# Design review: a minibinder against the toxin CcdB

The starting design was an 84-residue minibinder that sat with its second and third helices against the toxin CcdB from Azospirillaceae.

Target sequence: MRHLDVCINPDAAGSPDHPVPYLLVVQGDHVEVATSRVVIPLARLHPGSPVARELTPVVEVAGERLVVMSPLIAGIPVRDIGPAVASLTERHSEIRRAIDVLTGDF

Starting design: SRLERLINRIRRVIRYVKRRYSSRIAEEFVAVLERPLRVLERFRRRREEEGSNDEEEANQVVDLFEFGWETSLAFWTPLLHRQH

Computed backbone of the complex, before any changes:
Amino acid sequence: MRHLDVCINPDAAGSPDHPVPYLLVVQGDHVEVATSRVVIPLARLHPGSPVARELTPVVEVAGERLVVMSPLIAGIPVRDIGPAVASLTERHSEIRRAIDVLTGDF
Amino acid sequence: SRLERLINRIRRVIRYVKRRYSSRIAEEFVAVLERPLRVLERFRRRREEEGSNDEEEANQVVDLFEFGWETSLAFWTPLLHRQH
Repeated sequence: MRHLDVCINPDAAGSPDHPVPYLLVVQGDHVEVATSRVVIPLARLHPGSPVARELTPVVEVAGERLVVMSPLIAGIPVRDIGPAVASLTERHSEIRRAIDVLTGDF
Repeated sequence: SRLERLINRIRRVIRYVKRRYSSRIAEEFVAVLERPLRVLERFRRRREEEGSNDEEEANQVVDLFEFGWETSLAFWTPLLHRQH
């Protein structure tokens, strides 16, 4: 799996109403930690979902609109991350901006 | 208030997880919850110091953090349970 890969959340597999279908890998490709990856959960967007423009941008994966839940950024074991099914490299600047806003960017 | 109830709910879950779990997954979950908790606590203090009664602003902030809270529970609960 590579930086900005969109991976299946195995805990949501086969459940169309699970709120977190995907995980976005935000760990850089040069990081040599083999057992974990830093990810951001991608949450299903529904009517009335509150979003904060720069902190929680909205993206599209496989025709579905999802919220990049940057405040939930976390390192989790690789075994809890499913296969990559898309990439958000075209949205790199938005993803980077969201992380910068989260960390009080400097 | 809704803001106070949300803050207290987050605090209770943090205490519960710290008491019941000692895994790396539990530590990461607590860290993920502590970030929004600190933001909410600063927001509450600001409102108190300024004497703010802007309920629409408070409700918008609470709506955003409740969405994050519900998302967090859905994501983290299965991971925590696998540590059993």

Helix 3 made most of the contacts, running from target Pro50 past Met69 and Leu72 to Asp11 and Asp80. Helix 2 followed the target strand leading to Pro77. All structures and binding effects were computed, not measured.

## 1. Phenylalanine 67 to glycine

The glycine 67 variant was predicted to bind the target worse. On helix 3, Phe67 had nestled against target Ser49, Pro50, Val67 and Met69, and without it the binder had no reliable placement. Glycine probably left this largely nonpolar patch uncovered.

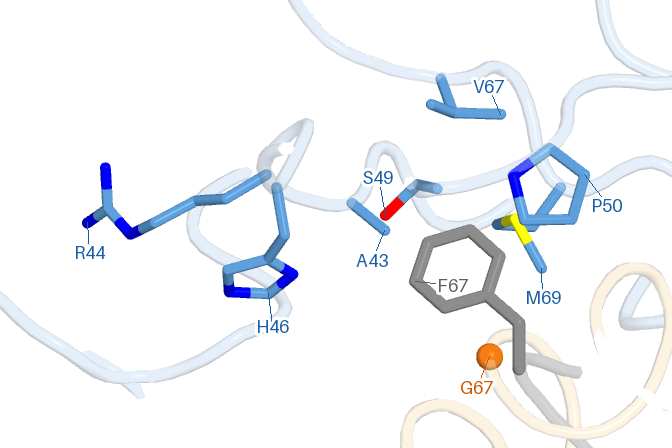
Phenylalanine 67 (gray) to glycine (orange), with target residues including Pro50, Val67 and Met69 in blue. Throughout, dashed lines are the polar contacts of just the one model drawn; a bond that most other predictions lack is treated as absent in the text.

## 2. Leucine 79 to proline

Owing to proline at 79, the modelled complex weakened sharply. Leu79 had rested against target Asp80, while the variant's position was uncertain. Proline lacks a backbone amide hydrogen and may have distorted the end of helix 3.

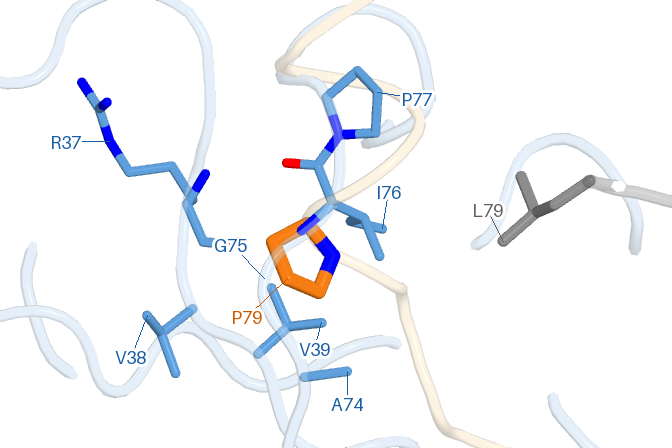
Leucine 79 to proline, overlaid on the earlier pose near target Gly75, Ile76 and Pro77.

## 3. Arginine 82 to glutamate

For predicted binding, glutamate at 82 was detrimental. Arg82, late in helix 3, had formed salt bridges with target Asp11 and Asp80. The variant did not dock convincingly, presumably because reversing the charge turned attraction into repulsion.

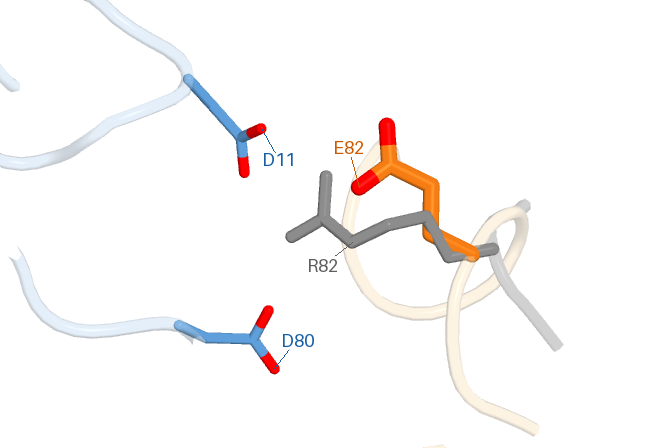
Arginine 82 to glutamate, overlaid on the earlier pose beside target Asp11 and Asp80.

## 4. Threonine 71 to leucine

Carrying leucine at 71, the binder was expected to bind much like the running best, which was retained. Leucine kept threonine's contacts with target Met69 and Leu72 and added Pro19, Val20 and Ala43. Its helix 3 neighbours Leu64, Phe67 and Ser72 lost some packing, perhaps cancelling the gain.

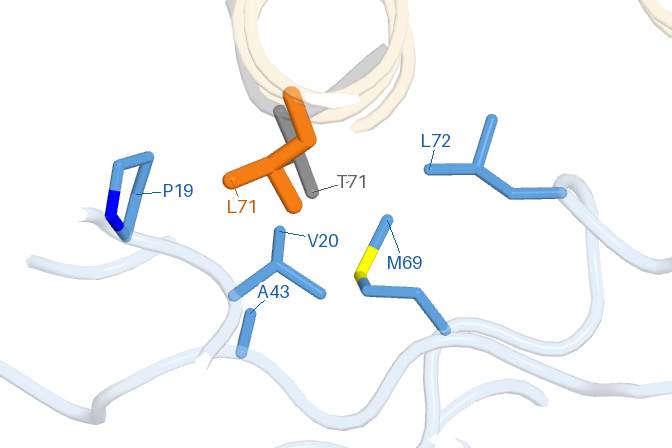
Threonine 71 to leucine among target Pro19, Val20, Ala43, Met69 and Leu72.

## 5. Arginine 35 to methionine

The methionine 35 variant bound worse in the prediction. From helix 2, Arg35 had hydrogen-bonded to the backbone of target Ile73. Methionine's side chain cannot donate that bond, which may explain why no dependable binding mode emerged.

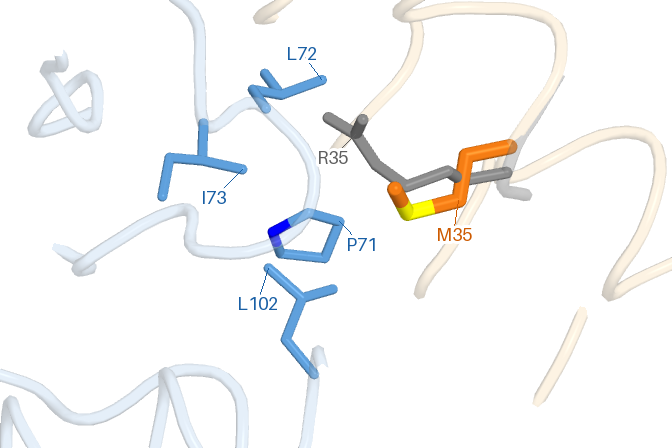
Arginine 35 to methionine near target Pro71, Ile73 and Leu102.

## 6. Aspartate 63 to tryptophan

With tryptophan at 63, the computed complex weakened. Asp63 on helix 3 had leaned on target Pro50, and the variant could not be placed with confidence. The indole ring may have been too bulky beside this target loop.

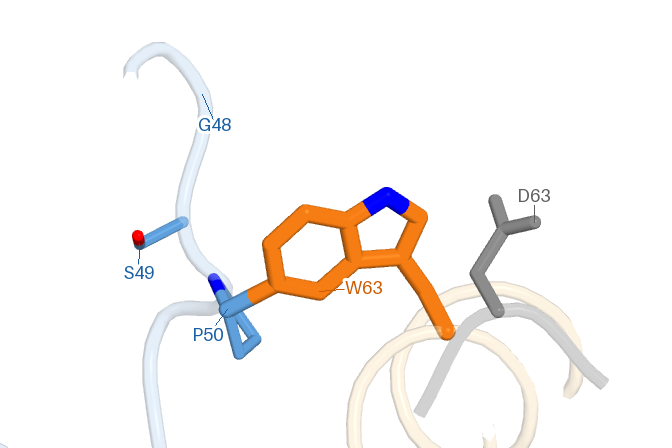
Aspartate 63 to tryptophan beside target Gly48, Ser49 and Pro50.

## 7. Phenylalanine 67 to asparagine

For binding to the target, asparagine at 67 was predicted to be detrimental. The ring's packing around target Pro50, Val67 and Met69 gave way to an uncertain arrangement. Like glycine, the small polar amide probably offered too little hydrophobic surface.

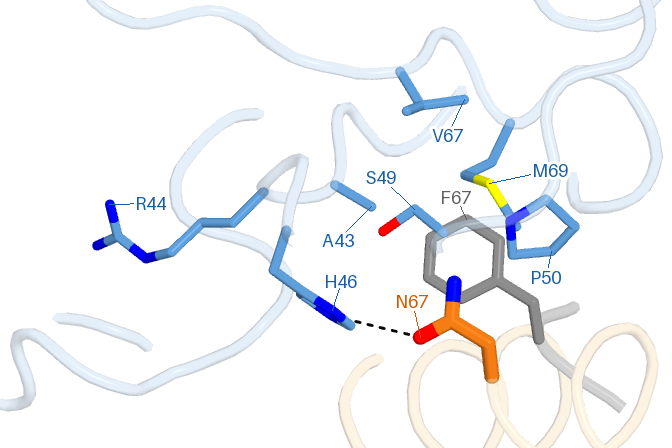
Phenylalanine 67 to asparagine near target Ser49, Pro50, Val67 and Met69.

## 8. Glycine 68 to isoleucine

Carrying isoleucine at 68, the design was predicted to bind far more strongly and became the running best. Gly68 had only grazed target Met69 and Leu72, whereas isoleucine settled against both and against Pro71. It likely filled a hydrophobic gap and may also have steadied helix 3.

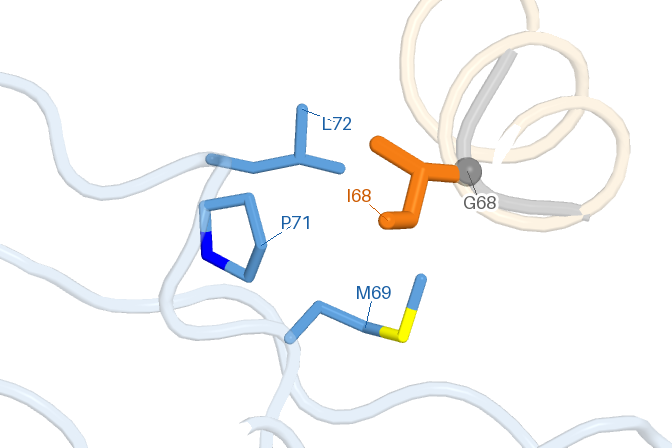
Glycine 68 to isoleucine with target Met69, Pro71 and Leu72.

## 9. Arginine 35 to glutamate

The glutamate 35 variant was computed to bind far worse. In the running best, Arg35 lay against target Leu102. Glutamate held no lasting contact, and binder Val32 parted from target Ala74. A shorter, negative side chain probably suited the nearby backbone carbonyls poorly.

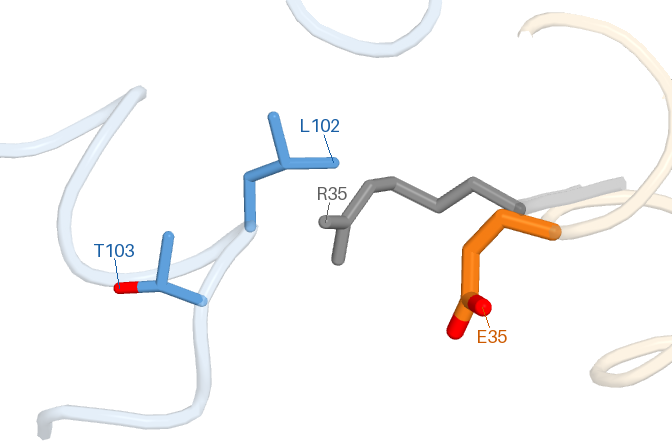
Arginine 35 to glutamate near target Leu102 and Thr103.

## 10. Arginine 35 to tyrosine

Owing to tyrosine at 35, the modelled complex weakened greatly. The ring kept target Leu102 and added Pro71 and Phe106, though binder Val32 again lost target Ala74. Together with methionine and glutamate, this suggested that arginine's charge or hydrogen bonding mattered more than extra packing.

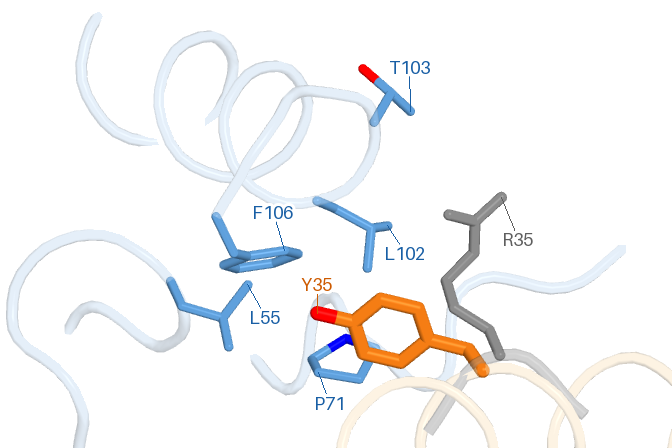
Arginine 35 to tyrosine with target Pro71, Leu102 and Phe106.

## 11. Valine 39 to methionine

For predicted binding, methionine at 39 was beneficial, and the mutation was kept. Valine had touched target Phe106; methionine also reached Leu55. Along helix 2, Arg35 gained target Pro71, while binder Phe43 packed against target Phe106 and binder Arg46 hydrogen-bonded to its backbone. Although binder Glu28 lost target Ala74, the larger side chain may have seated the helix better.

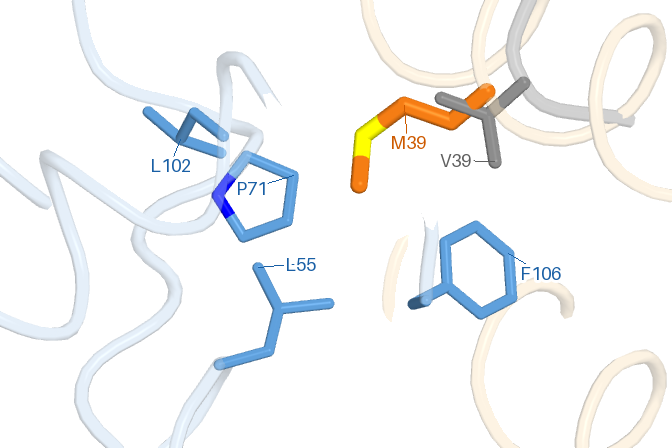
Valine 39 to methionine with target Leu55, Pro71, Leu102 and Phe106.

## 12. Leucine 64 to phenylalanine

Carrying phenylalanine at 64, the binder was expected to be weaker than the running best. Leu64 on helix 3 had covered target Pro50 and Val51; the ring traded Val51 for Ala52, Leu55 and Thr56. Binder Met39 lost target Leu55, and binder Arg35 and Phe43 also lost contacts, suggesting that the ring crowded helix 2.

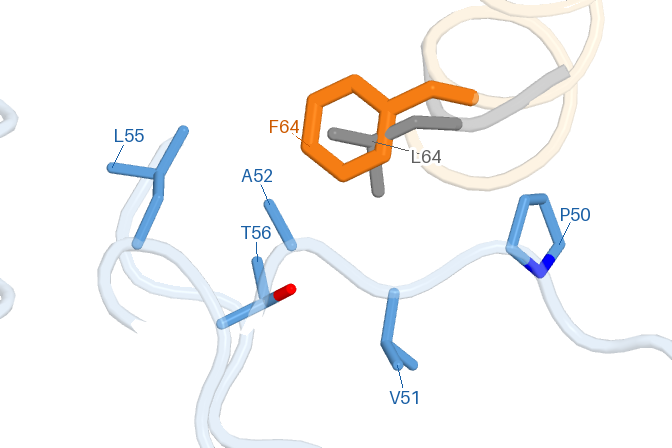
Leucine 64 to phenylalanine near target Pro50, Val51, Ala52, Leu55 and Thr56.

## 13. Isoleucine 68 to methionine

The methionine 68 variant was predicted to bind worse. It kept target Met69 and Pro71 but released Leu72, and binder Phe75 lost target Pro41. Branched isoleucine apparently fitted this loop better than a flexible, unbranched chain.

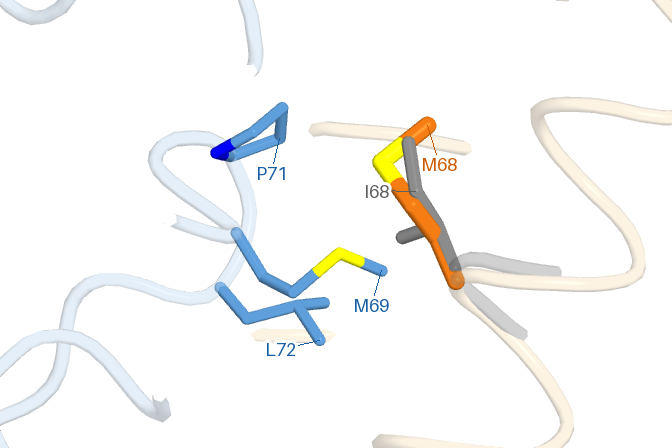
Isoleucine 68 to methionine beside target Met69, Pro71 and Leu72.

## 14. Phenylalanine 65 to alanine

With alanine at 65, the computed complex became much weaker. Phe65 on helix 3 had met target Phe106, while alanine made no stable contact. Binder Arg35 gained hydrogen bonds to the target backbone, but it lost packing, as did binder Val32 and Met39. The ring probably both covered target Phe106 and supported helix 2.

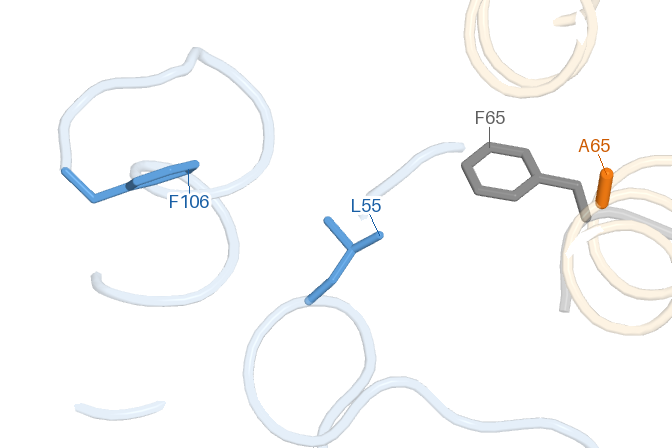
Phenylalanine 65 to alanine near target Leu55 and Phe106.

## 15. Serine 72 to leucine

For predicted binding, leucine at 72 was neutral, and it was not kept. Either side chain on helix 3 touched only the target's Leu72, so the added bulk found no new partner. A backbone hydrogen bond from binder Ala74 to target His18 disappeared without evident net cost.

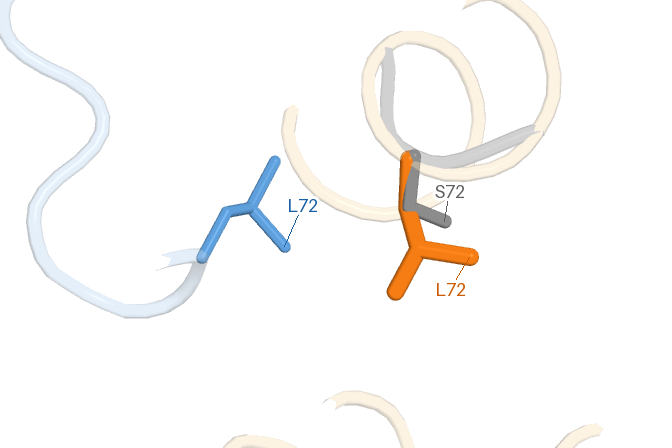
Binder serine 72 to leucine beside target Leu72.

## 16. Proline 36 to leucine

Carrying leucine at 36, the design was predicted to bind more strongly and became the running best. Proline had merely brushed target Pro71; leucine packed against Pro71 and Leu72. Binder Arg35 exchanged its packing for hydrogen bonds to the backbone of target Pro71 and Ile73, and binder Glu28 replaced Val32 against target Ala74. Added hydrophobic contact and a more regular helix 2 may both have helped.

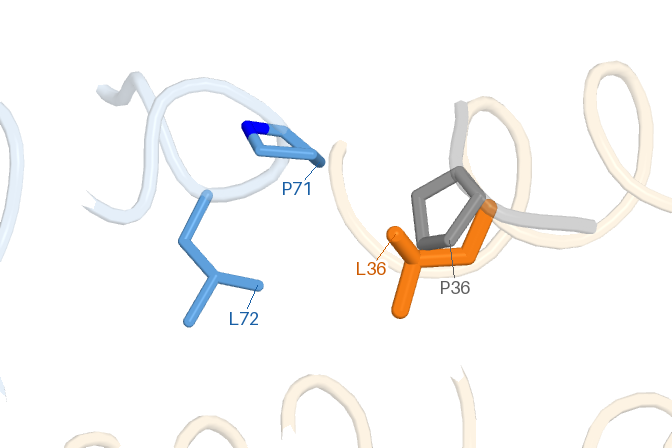
Proline 36 to leucine with target Pro71 and Leu72.

## 17. Methionine 39 to isoleucine

The isoleucine 39 variant was predicted to bind about as well, and methionine stayed. Met39 had touched target Leu55, Pro71, Leu102 and Phe106; isoleucine kept only Phe106. Binder Arg42 lost its hydrogen bonds to the target and binder Phe65 lost target Phe106, while binder Arg35 and Ala74 regained target Leu102 and His18, respectively. The contacts did not readily explain the tie.

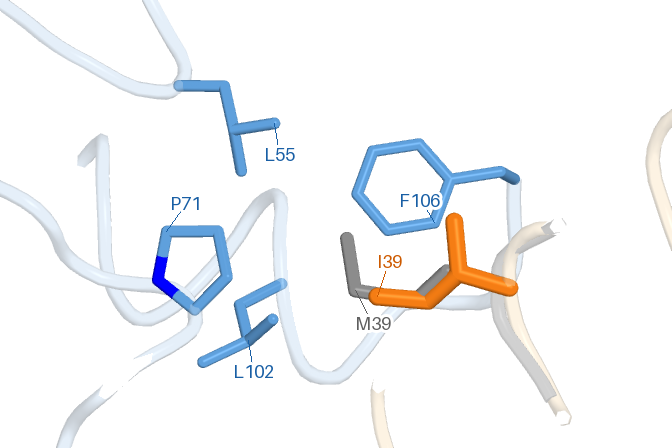
Methionine 39 to isoleucine among target Leu55, Pro71, Leu102 and Phe106.

## The best design and what the target wants

The overall best combined glycine 68 to isoleucine, valine 39 to methionine and proline 36 to leucine. It had a confidently modelled interface and was predicted to bind far better than the start.

Final design: SRLERLINRIRRVIRYVKRRYSSRIAEEFVAVLERLLRMLERFRRRREEEGSNDEEEANQVVDLFEFIWETSLAFWTPLLHRQH

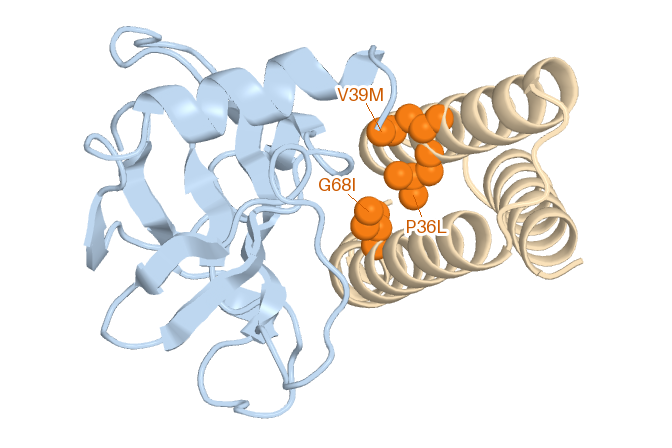
The final complex, with the target pale blue, the binder pale orange and the changed side chains as orange spheres.

The predictions favored a hydrophobic centre over target Met69, Pro71 and Leu72, supplied by binder Leu36, Phe67 and branched Ile68. Near target Phe106, they favored binder Phe65 and either methionine or isoleucine at 39. They also preferred arginine at 35, facing the target backbone, and at 82, facing target Asp11 and Asp80. Binder Phe75 and Trp76 covered further nonpolar surface around target Ile76 but were never varied.

The predictions disfavored replacing either arginine, removing the rings at 65 or 67, placing proline at 36 or 79, and adding aromatic bulk at 63 or 64. Leucine at binder positions 71 or 72 brought no advantage. Larger side chains were favored mainly where a small residue had left nonpolar target surface within reach.